# Nanobody substitutions against a winged helix regulator

The target is a winged helix family transcriptional regulator from Paenibacillus protaetiae, possibly just one domain of it.

Target sequence: MTLSIPERRMWKDKDEIILTPTEWTLVRLLMEREGLGVSRDEILSEVWGRFYVGDLKVVDVNIRRIRQKIEDNPSDPQIIETVWGYGYRWKRSAP

The binder is a nanobody, with residues numbered sequentially along each chain.

Starting nanobody: EVQLVESGGGVVQPGGSLRLSCVASRISDGPYYDAWYRQTPGNQRDWLATITPNGGPFYADSVKGRFTVSRDNAKNTVYLQMNSLRPEDTALYYCRDLIEGYWGQGTLVTVSS

Predicted starting complex, target first:
Amino acid sequence: MTLSIPERRMWKDKDEIILTPTEWTLVRLLMEREGLGVSRDEILSEVWGRFYVGDLKVVDVNIRRIRQKIEDNPSDPQIIETVWGYGYRWKRSAP
Amino acid sequence: EVQLVESGGGVVQPGGSLRLSCVASRISDGPYYDAWYRQTPGNQRDWLATITPNGGPFYADSVKGRFTVSRDNAKNTVYLQMNSLRPEDTALYYCRDLIEGYWGQGTLVTVSS
């Protein structure tokens, strides 16, 4: 996975992955924390703003949409892992 | 892509009321999580209210009890009813589609005597 932060663009190998603004911000957050779990509450605050206390489902909907774009099998994700009871994690790449 | 256009901003006295509107042009049929934010100069956009697909509202503590968010799905329009307005409510108000993250251009609300 390759990011261009100034352009807000993403590629999987040579294939560009088209992300919405929300999906981009979420992918960038998870990749910056690669290997570490990020809680749903932290994702909400970073992506939807400080003081946000709204519905957590906006996170899960966007994770599903991102998985459909980047995972080989979205039902068995190998890039964005669920950290059950907590949030989500960008899986550390194999060497 | 979602296109959002806010309207209804203006100048009101403290204690007054305004109703903001946000017309959304959408590609998909849902789910729709729509929200209002506001911004003062030099600050980030602060979340104020969200309306969920089922119509359940959420509010920031700073506006709870004074502001009401609602949606008319037939008109693709989200509303923010603002009552008991205070000078600190003076800001540029934005609507936002929370799923894809697109913003409107904003509508200015000024509360002054």

The site includes the target's helical residues P21, T22, V47, W48, K57, V58, V61, N62, R64 and R65, along with loop residues T20 and R50 through D55. All structures and outcomes here are computed, not measured. Each mutant is made from the running best, initially the starting nanobody, and compared with it.

## I99->F

Problem: Is the I99->F mutant predicted to bind the target more strongly?

Solution: No, it appears to bind far more weakly and is set aside. In CDR3, I99 packs against the target's V58, V61 and R65, while its backbone hydrogen-bonds to the target's T22 and N62. The mutant has no reliably modelled pose, suggesting that an aromatic ring is too bulky here.

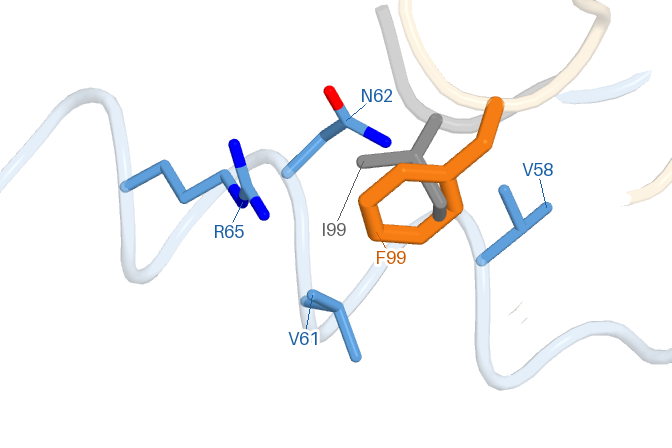
I99->F near the target's V58, V61, N62 and R65, with the old side chain gray, the new one orange and target residues blue. Dashes in these pictures mark polar contacts in a single prediction; the text follows the consensus of the predictions, so the two can differ.

## P31->E

Problem: Is P31->E expected to give the target a stronger partner than the running best?

Solution: Yes, a stronger partner is predicted, and it becomes the running best. The CDR1 proline makes no lasting contact, whereas glutamate forms a salt bridge with the target's K57. Pairing these opposite charges probably explains the gain.

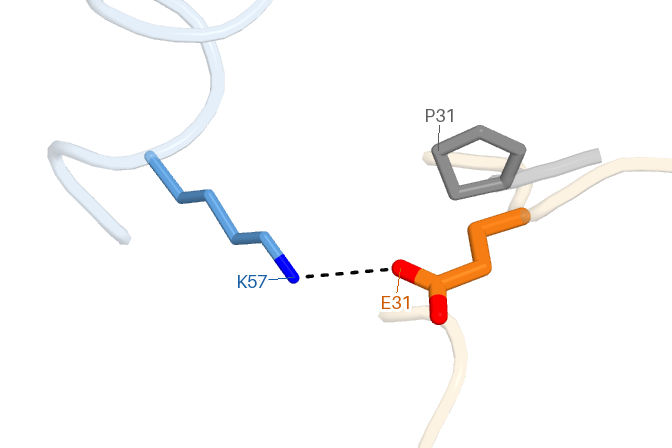
P31->E beside the target's K57.

## T50->N, L98->G and G101->I

Problem: Is the mutant with T50->N, L98->G and G101->I modelled as binding more tightly or more loosely?

Solution: Far more loosely, by prediction, so it is dropped. T50 in CDR2 only grazes the target's Y52. In CDR3, L98 rests against the target's W48 and Y52, and the G101 backbone hydrogen-bonds to the target's T22. No dependable pose emerges for the mutant. Removing leucine's hydrophobic surface or crowding the glycine site could each be responsible.

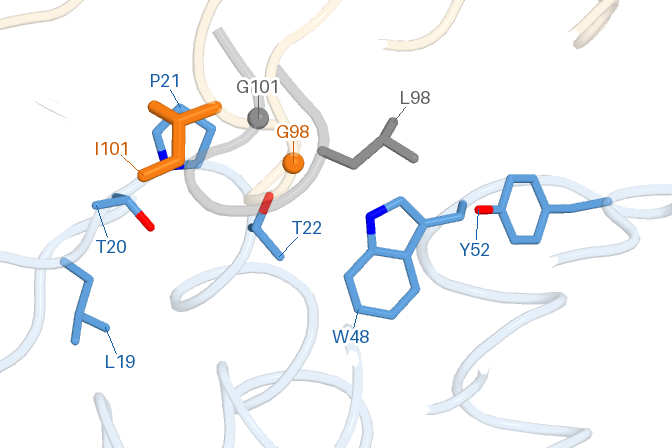
L98->G and G101->I overlaid on the earlier design's pose, near the target's T20, P21, T22, W48 and Y52.

## G30->E, T50->Y and F58->K

Problem: What happens to predicted binding with G30->E, T50->Y and F58->K?

Solution: Predicted binding increases, and all three are carried forward. Unlike threonine, Y50 lies against the target's Y52 and G54 and hydrogen-bonds to its D55 backbone. Nearby in CDR2, K58 mostly gives up phenylalanine's packing on the target's V53 and G54. Position 30 in CDR1 has no steady contact before or after. Elsewhere, framework D46 gains contact with the target's F51, and binder L98 loses a backbone bond to the target's T22. Tyrosine is a plausible contributor, but its effect is not isolated.

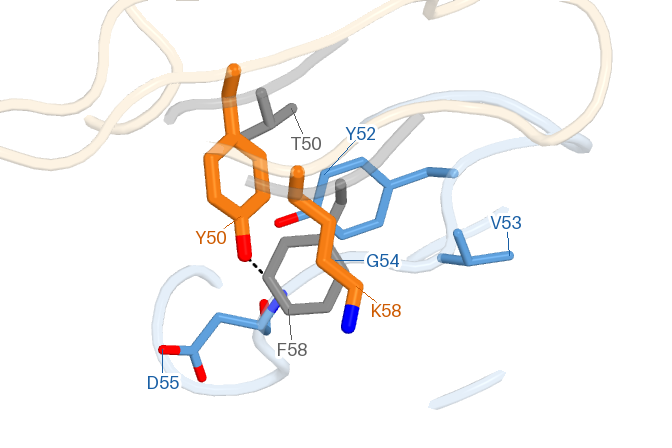
T50->Y and F58->K beside the target's Y52, V53, G54 and D55.

## N54->S and P57->T

Problem: Suppose someone swaps in N54->S and P57->T. Is that a predicted upgrade?

Solution: No, a predicted downgrade, and the running best stands. Neither CDR2 position holds a contact with the target before or after, so contacts do not explain the loss.

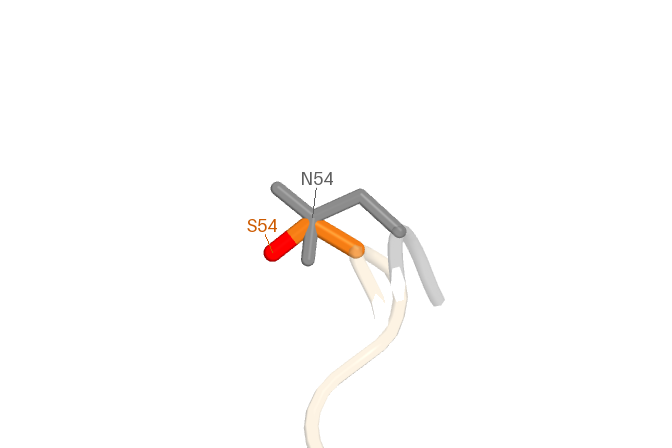
N54->S, with no target residue close enough to draw.

## E31->D and E100->K

Problem: In what direction, if any, do E31->D and E100->K move predicted binding?

Solution: Predicted binding moves sharply downward, and neither is kept. E31, which bridges to the target's R64 in the running best's model, becomes a shorter aspartate with no steady partner. In CDR3, lysine replaces E100's salt bridge to the target's R65 with a like charge nearby. Binder Y37 and R96 also lose hydrogen bonds to the backbones of the target's W48 and V47, respectively. Both shorter reach and repulsion may contribute.

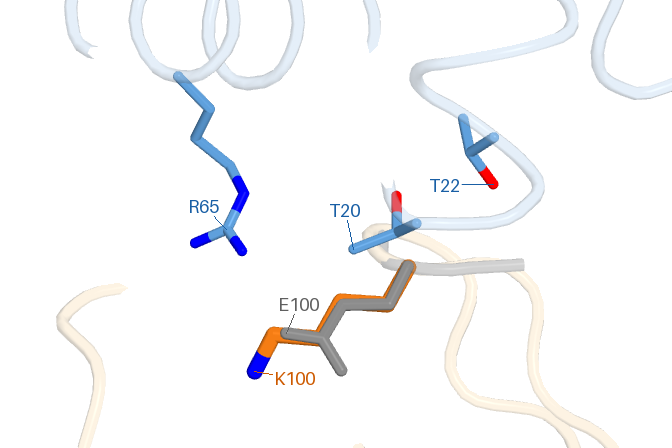
E100->K near the target's T20, T22 and R65.

## N54->S

Problem: Is the mutant with N54->S alone predicted to bind more strongly?

Solution: No, it appears comparable, and the running best is unchanged. Neither side chain engages the target. The earlier paired loss therefore probably comes from P57->T or the combination, perhaps because proline helps shape CDR2.

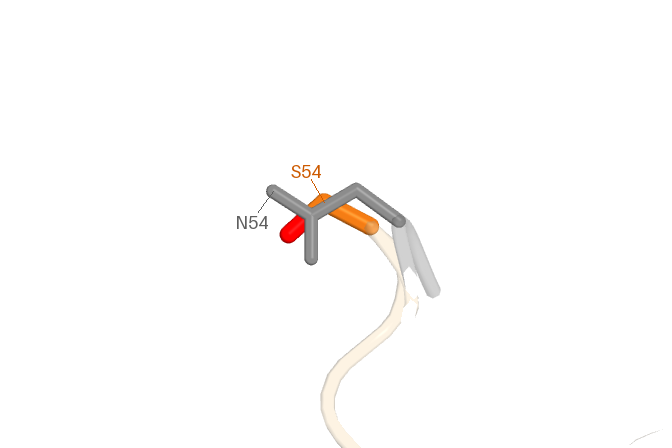
N54->S, with no target residue within drawing range.

## L98->F

Problem: Is L98->F expected to give the target a stronger partner?

Solution: No, a much weaker one is predicted, and leucine stays. Phenylalanine preserves both the packing and the backbone hydrogen bond with the target's W48. However, framework Y37, D46 and W47 lose contacts with the target's W48, F51 and Y52, respectively. The larger ring may keep the framework from seating properly.

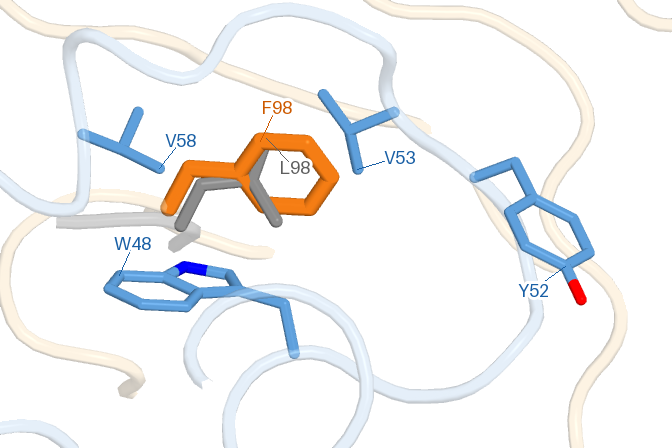
L98->F among the target's W48, Y52, V53 and V58.

## Y59->F, E100->D and Y102->L

Problem: With Y59->F, E100->D and Y102->L, is modelled binding tighter or looser?

Solution: Much looser in the model, so the mutant is discarded. CDR2 position 59 loses its faint contact with the target's V53. D100 keeps the salt bridge to the target's R65 but loses the backbone bonds to its T20 and T22. In CDR3, L102 only brushes the target's P21, where tyrosine packs. The pose shifts, with framework Q44 replacing D46 against the target's F51. A surviving salt bridge seems insufficient to hold the arrangement.

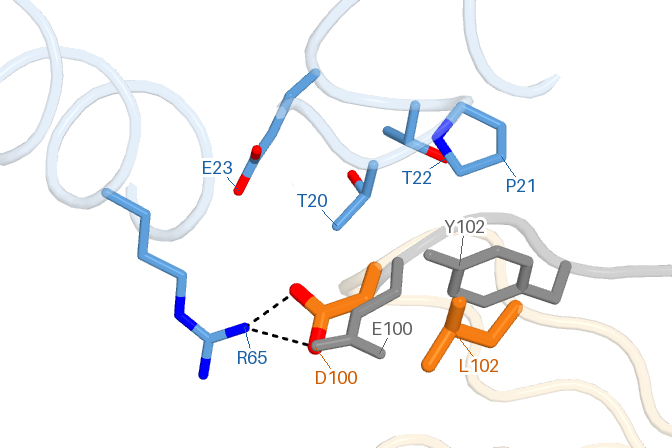
E100->D and Y102->L near the target's T20, P21, T22 and R65.

## Y50->F, K58->R and L98->I

Problem: What happens to predicted binding with Y50->F, K58->R and L98->I?

Solution: Predicted binding decreases greatly, and none is retained. F50 still packs but has no hydroxyl to bond with the target's D55 backbone. R58, like lysine, hardly meets the target. I98 extends its packing beyond the target's W48 to Y52 and V58, and binder E30 gains a salt bridge to the target's R65. Yet binder Y37, D46 and R96 lose contacts along the target's V47 to F51 stretch, which may outweigh those additions.

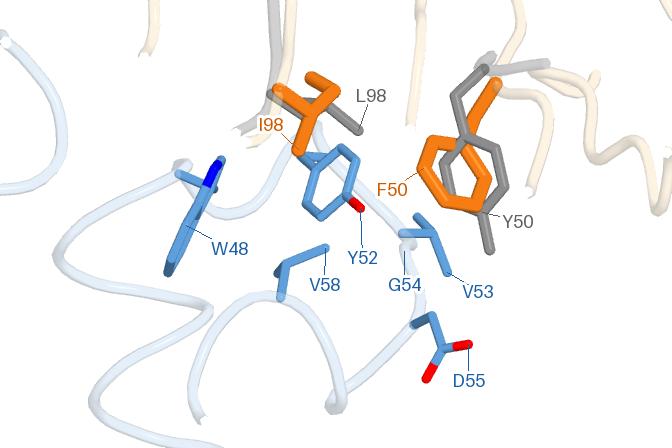
L98->I and Y50->F near the target's W48, Y52, G54, D55 and V58.

## Y33->I and Y50->T

Problem: Suppose Y33->I and Y50->T are swapped in. Is that a predicted upgrade?

Solution: No, a large predicted downgrade, so both tyrosines stay. Y33 in CDR1 hydrogen-bonds to the target's D55, while isoleucine merely skims its Y52 and V58. T50 keeps packing on the target's Y52 but loses G54 and D55. Both hydrogen bonds to this aspartate disappear together, a likely part of the cost.

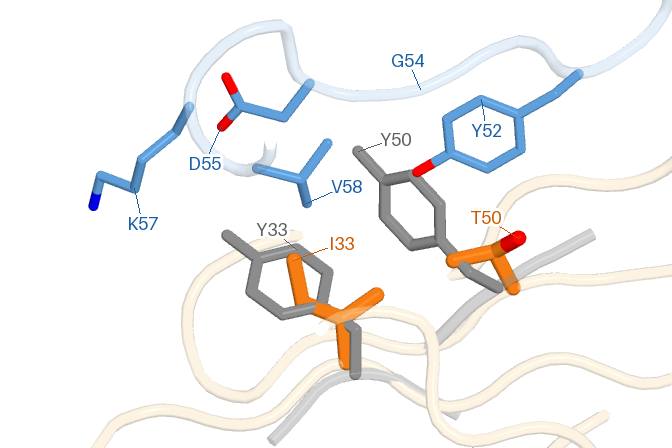
Y50->T and Y33->I near the target's Y52, G54, D55 and V58.

## Y33->I and E100->D

Problem: In what direction, if any, do Y33->I and E100->D move predicted binding?

Solution: Steeply downward, according to the prediction, and both are left behind. I33 again cannot hydrogen-bond to the target's D55. D100 keeps its backbone bonds and salt bridge this time, but it stops packing on the target's R65, and neighboring I99 loses the target's V61 and R65. Glutamate's extra length may help seat CDR3, though either substitution could drive the loss.

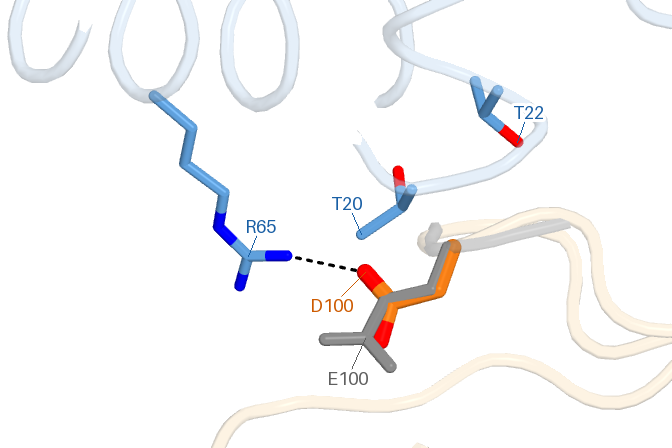
E100->D beside the target's T20, T22 and R65.

## Y50->H and I99->T

Problem: Is the mutant with Y50->H and I99->T predicted to bind more strongly?

Solution: No, it appears to bind more weakly and is not adopted. H50 keeps its packing but hydrogen-bonds to the target's Y52 instead of D55. The smaller, polar T99 loses the target's V58 and V61 and the backbone bond to T22. Binder K58 gains a bond to the target's V53 backbone, while binder Y37, D46 and R96 lose contacts. Leaving the valines uncovered plausibly contributes.

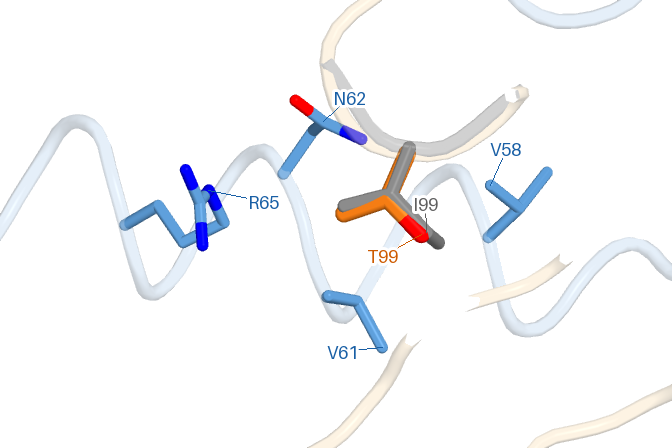
I99->T near the target's V58, V61, N62 and R65.

## Y33->F, Y50->E and G101->R

Problem: Are Y33->F, Y50->E and G101->R expected to give the target a stronger partner?

Solution: No, a far weaker one is predicted, and the running best stands. The mutant yields no trustworthy pose. F33 lacks the hydroxyl that bonds to the target's D55, E50 could repel that same aspartate, and R101 adds bulk where glycine's backbone meets the target's T22. Their effects cannot be separated.

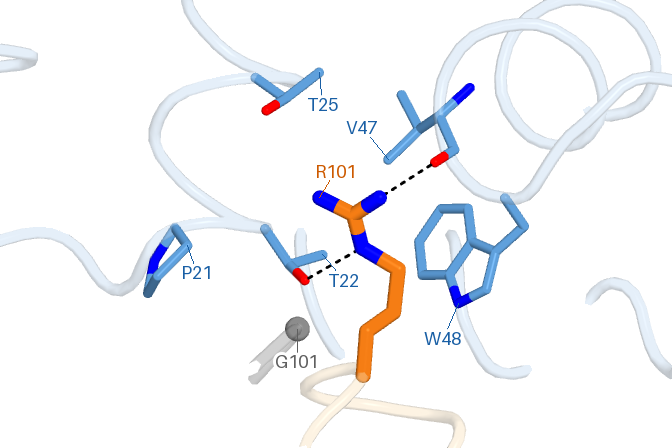
G101->R near the target's P21, T22, V47 and W48.

## Y50->R, R96->M and L98->F

Problem: Do Y50->R, R96->M and L98->F make modelled binding tighter or looser?

Solution: Far looser in the model, so none is carried forward. Arginine at 50 gives up tyrosine's contacts and just grazes the target's V53. In CDR3, methionine cannot replace R96's hydrogen bond to the target's V47 backbone. F98 packs on the target's W48 and Y52, but framework Y37 and D46 again lose contacts. L98->F alone already brings a large predicted loss, so the other costs are uncertain.

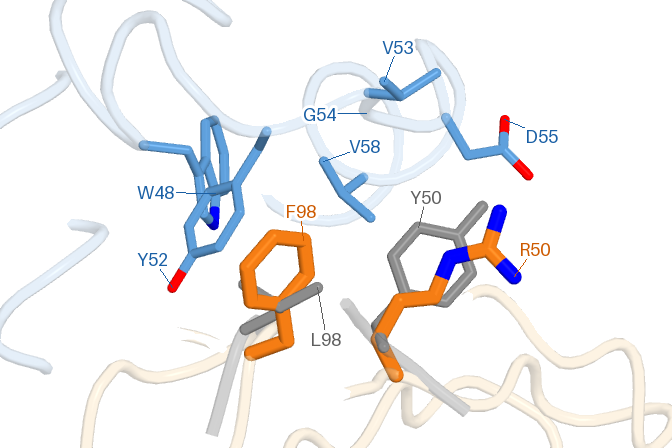
L98->F and Y50->R near the target's W48, Y52, V53 and D55.

## T52->S and G56->S

Problem: What happens to predicted binding with T52->S and G56->S?

Solution: Predicted binding increases, and this mutant becomes the running best. Neither CDR2 position has a lasting target contact before or after. An effect on loop shape is possible, but contacts do not explain the gain.

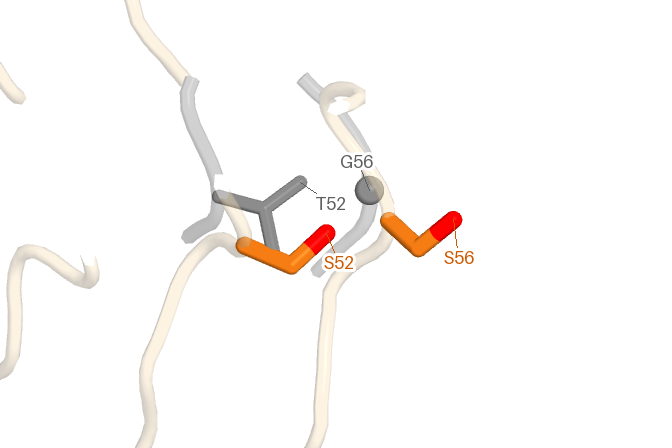
T52->S and G56->S, with no target residue near enough to show.

## The final design

The best design overall carries G30->E, P31->E, T50->Y, T52->S, G56->S and F58->K. It has a confidently modelled interface and is predicted to bind far better than the start.

Final sequence: EVQLVESGGGVVQPGGSLRLSCVASRISDEEYYDAWYRQTPGNQRDWLAYISPNGSPKYADSVKGRFTVSRDNAKNTVYLQMNSLRPEDTALYYCRDLIEGYWGQGTLVTVSS

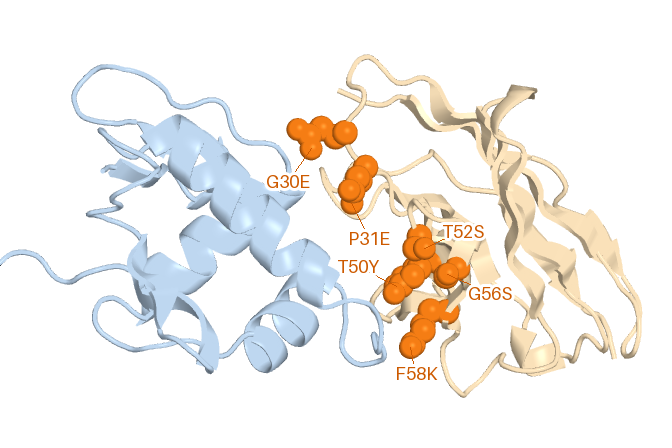
The whole final complex, with the target pale blue, the binder pale orange and side chains that differ from the start as orange spheres.

## What the predictions favor

CDR3 carries much of the modelled interface. The predictions favor medium aliphatic side chains at binder positions 98 and 99: leucine against the target's W48 and Y52, and isoleucine against its V58, V61 and R65. Binder E100 pairs with the target's R65, the backbone from 99 to 101 bonds to the target's T22, and binder Y102 covers the target's P21.

The target's basic residues appear to suit glutamates. In the final model, binder E30 pairs with the target's R64 and R65, and binder E31 with its K57. Binder tyrosines 33 and 50 provide both packing and hydrogen bonds at the target's D55 loop. Binder Y37, D46, W47 and R96 hold the target's V47 to V53 stretch, including a salt bridge from D46 to the target's R50.

The predictions most directly discourage phenylalanine at binder positions 98 and 99. With less certainty, because the substitutions come in groups, they also disfavor shortening or reversing the charge of E100, enlarging G101, and replacing Y33, Y50 or P57.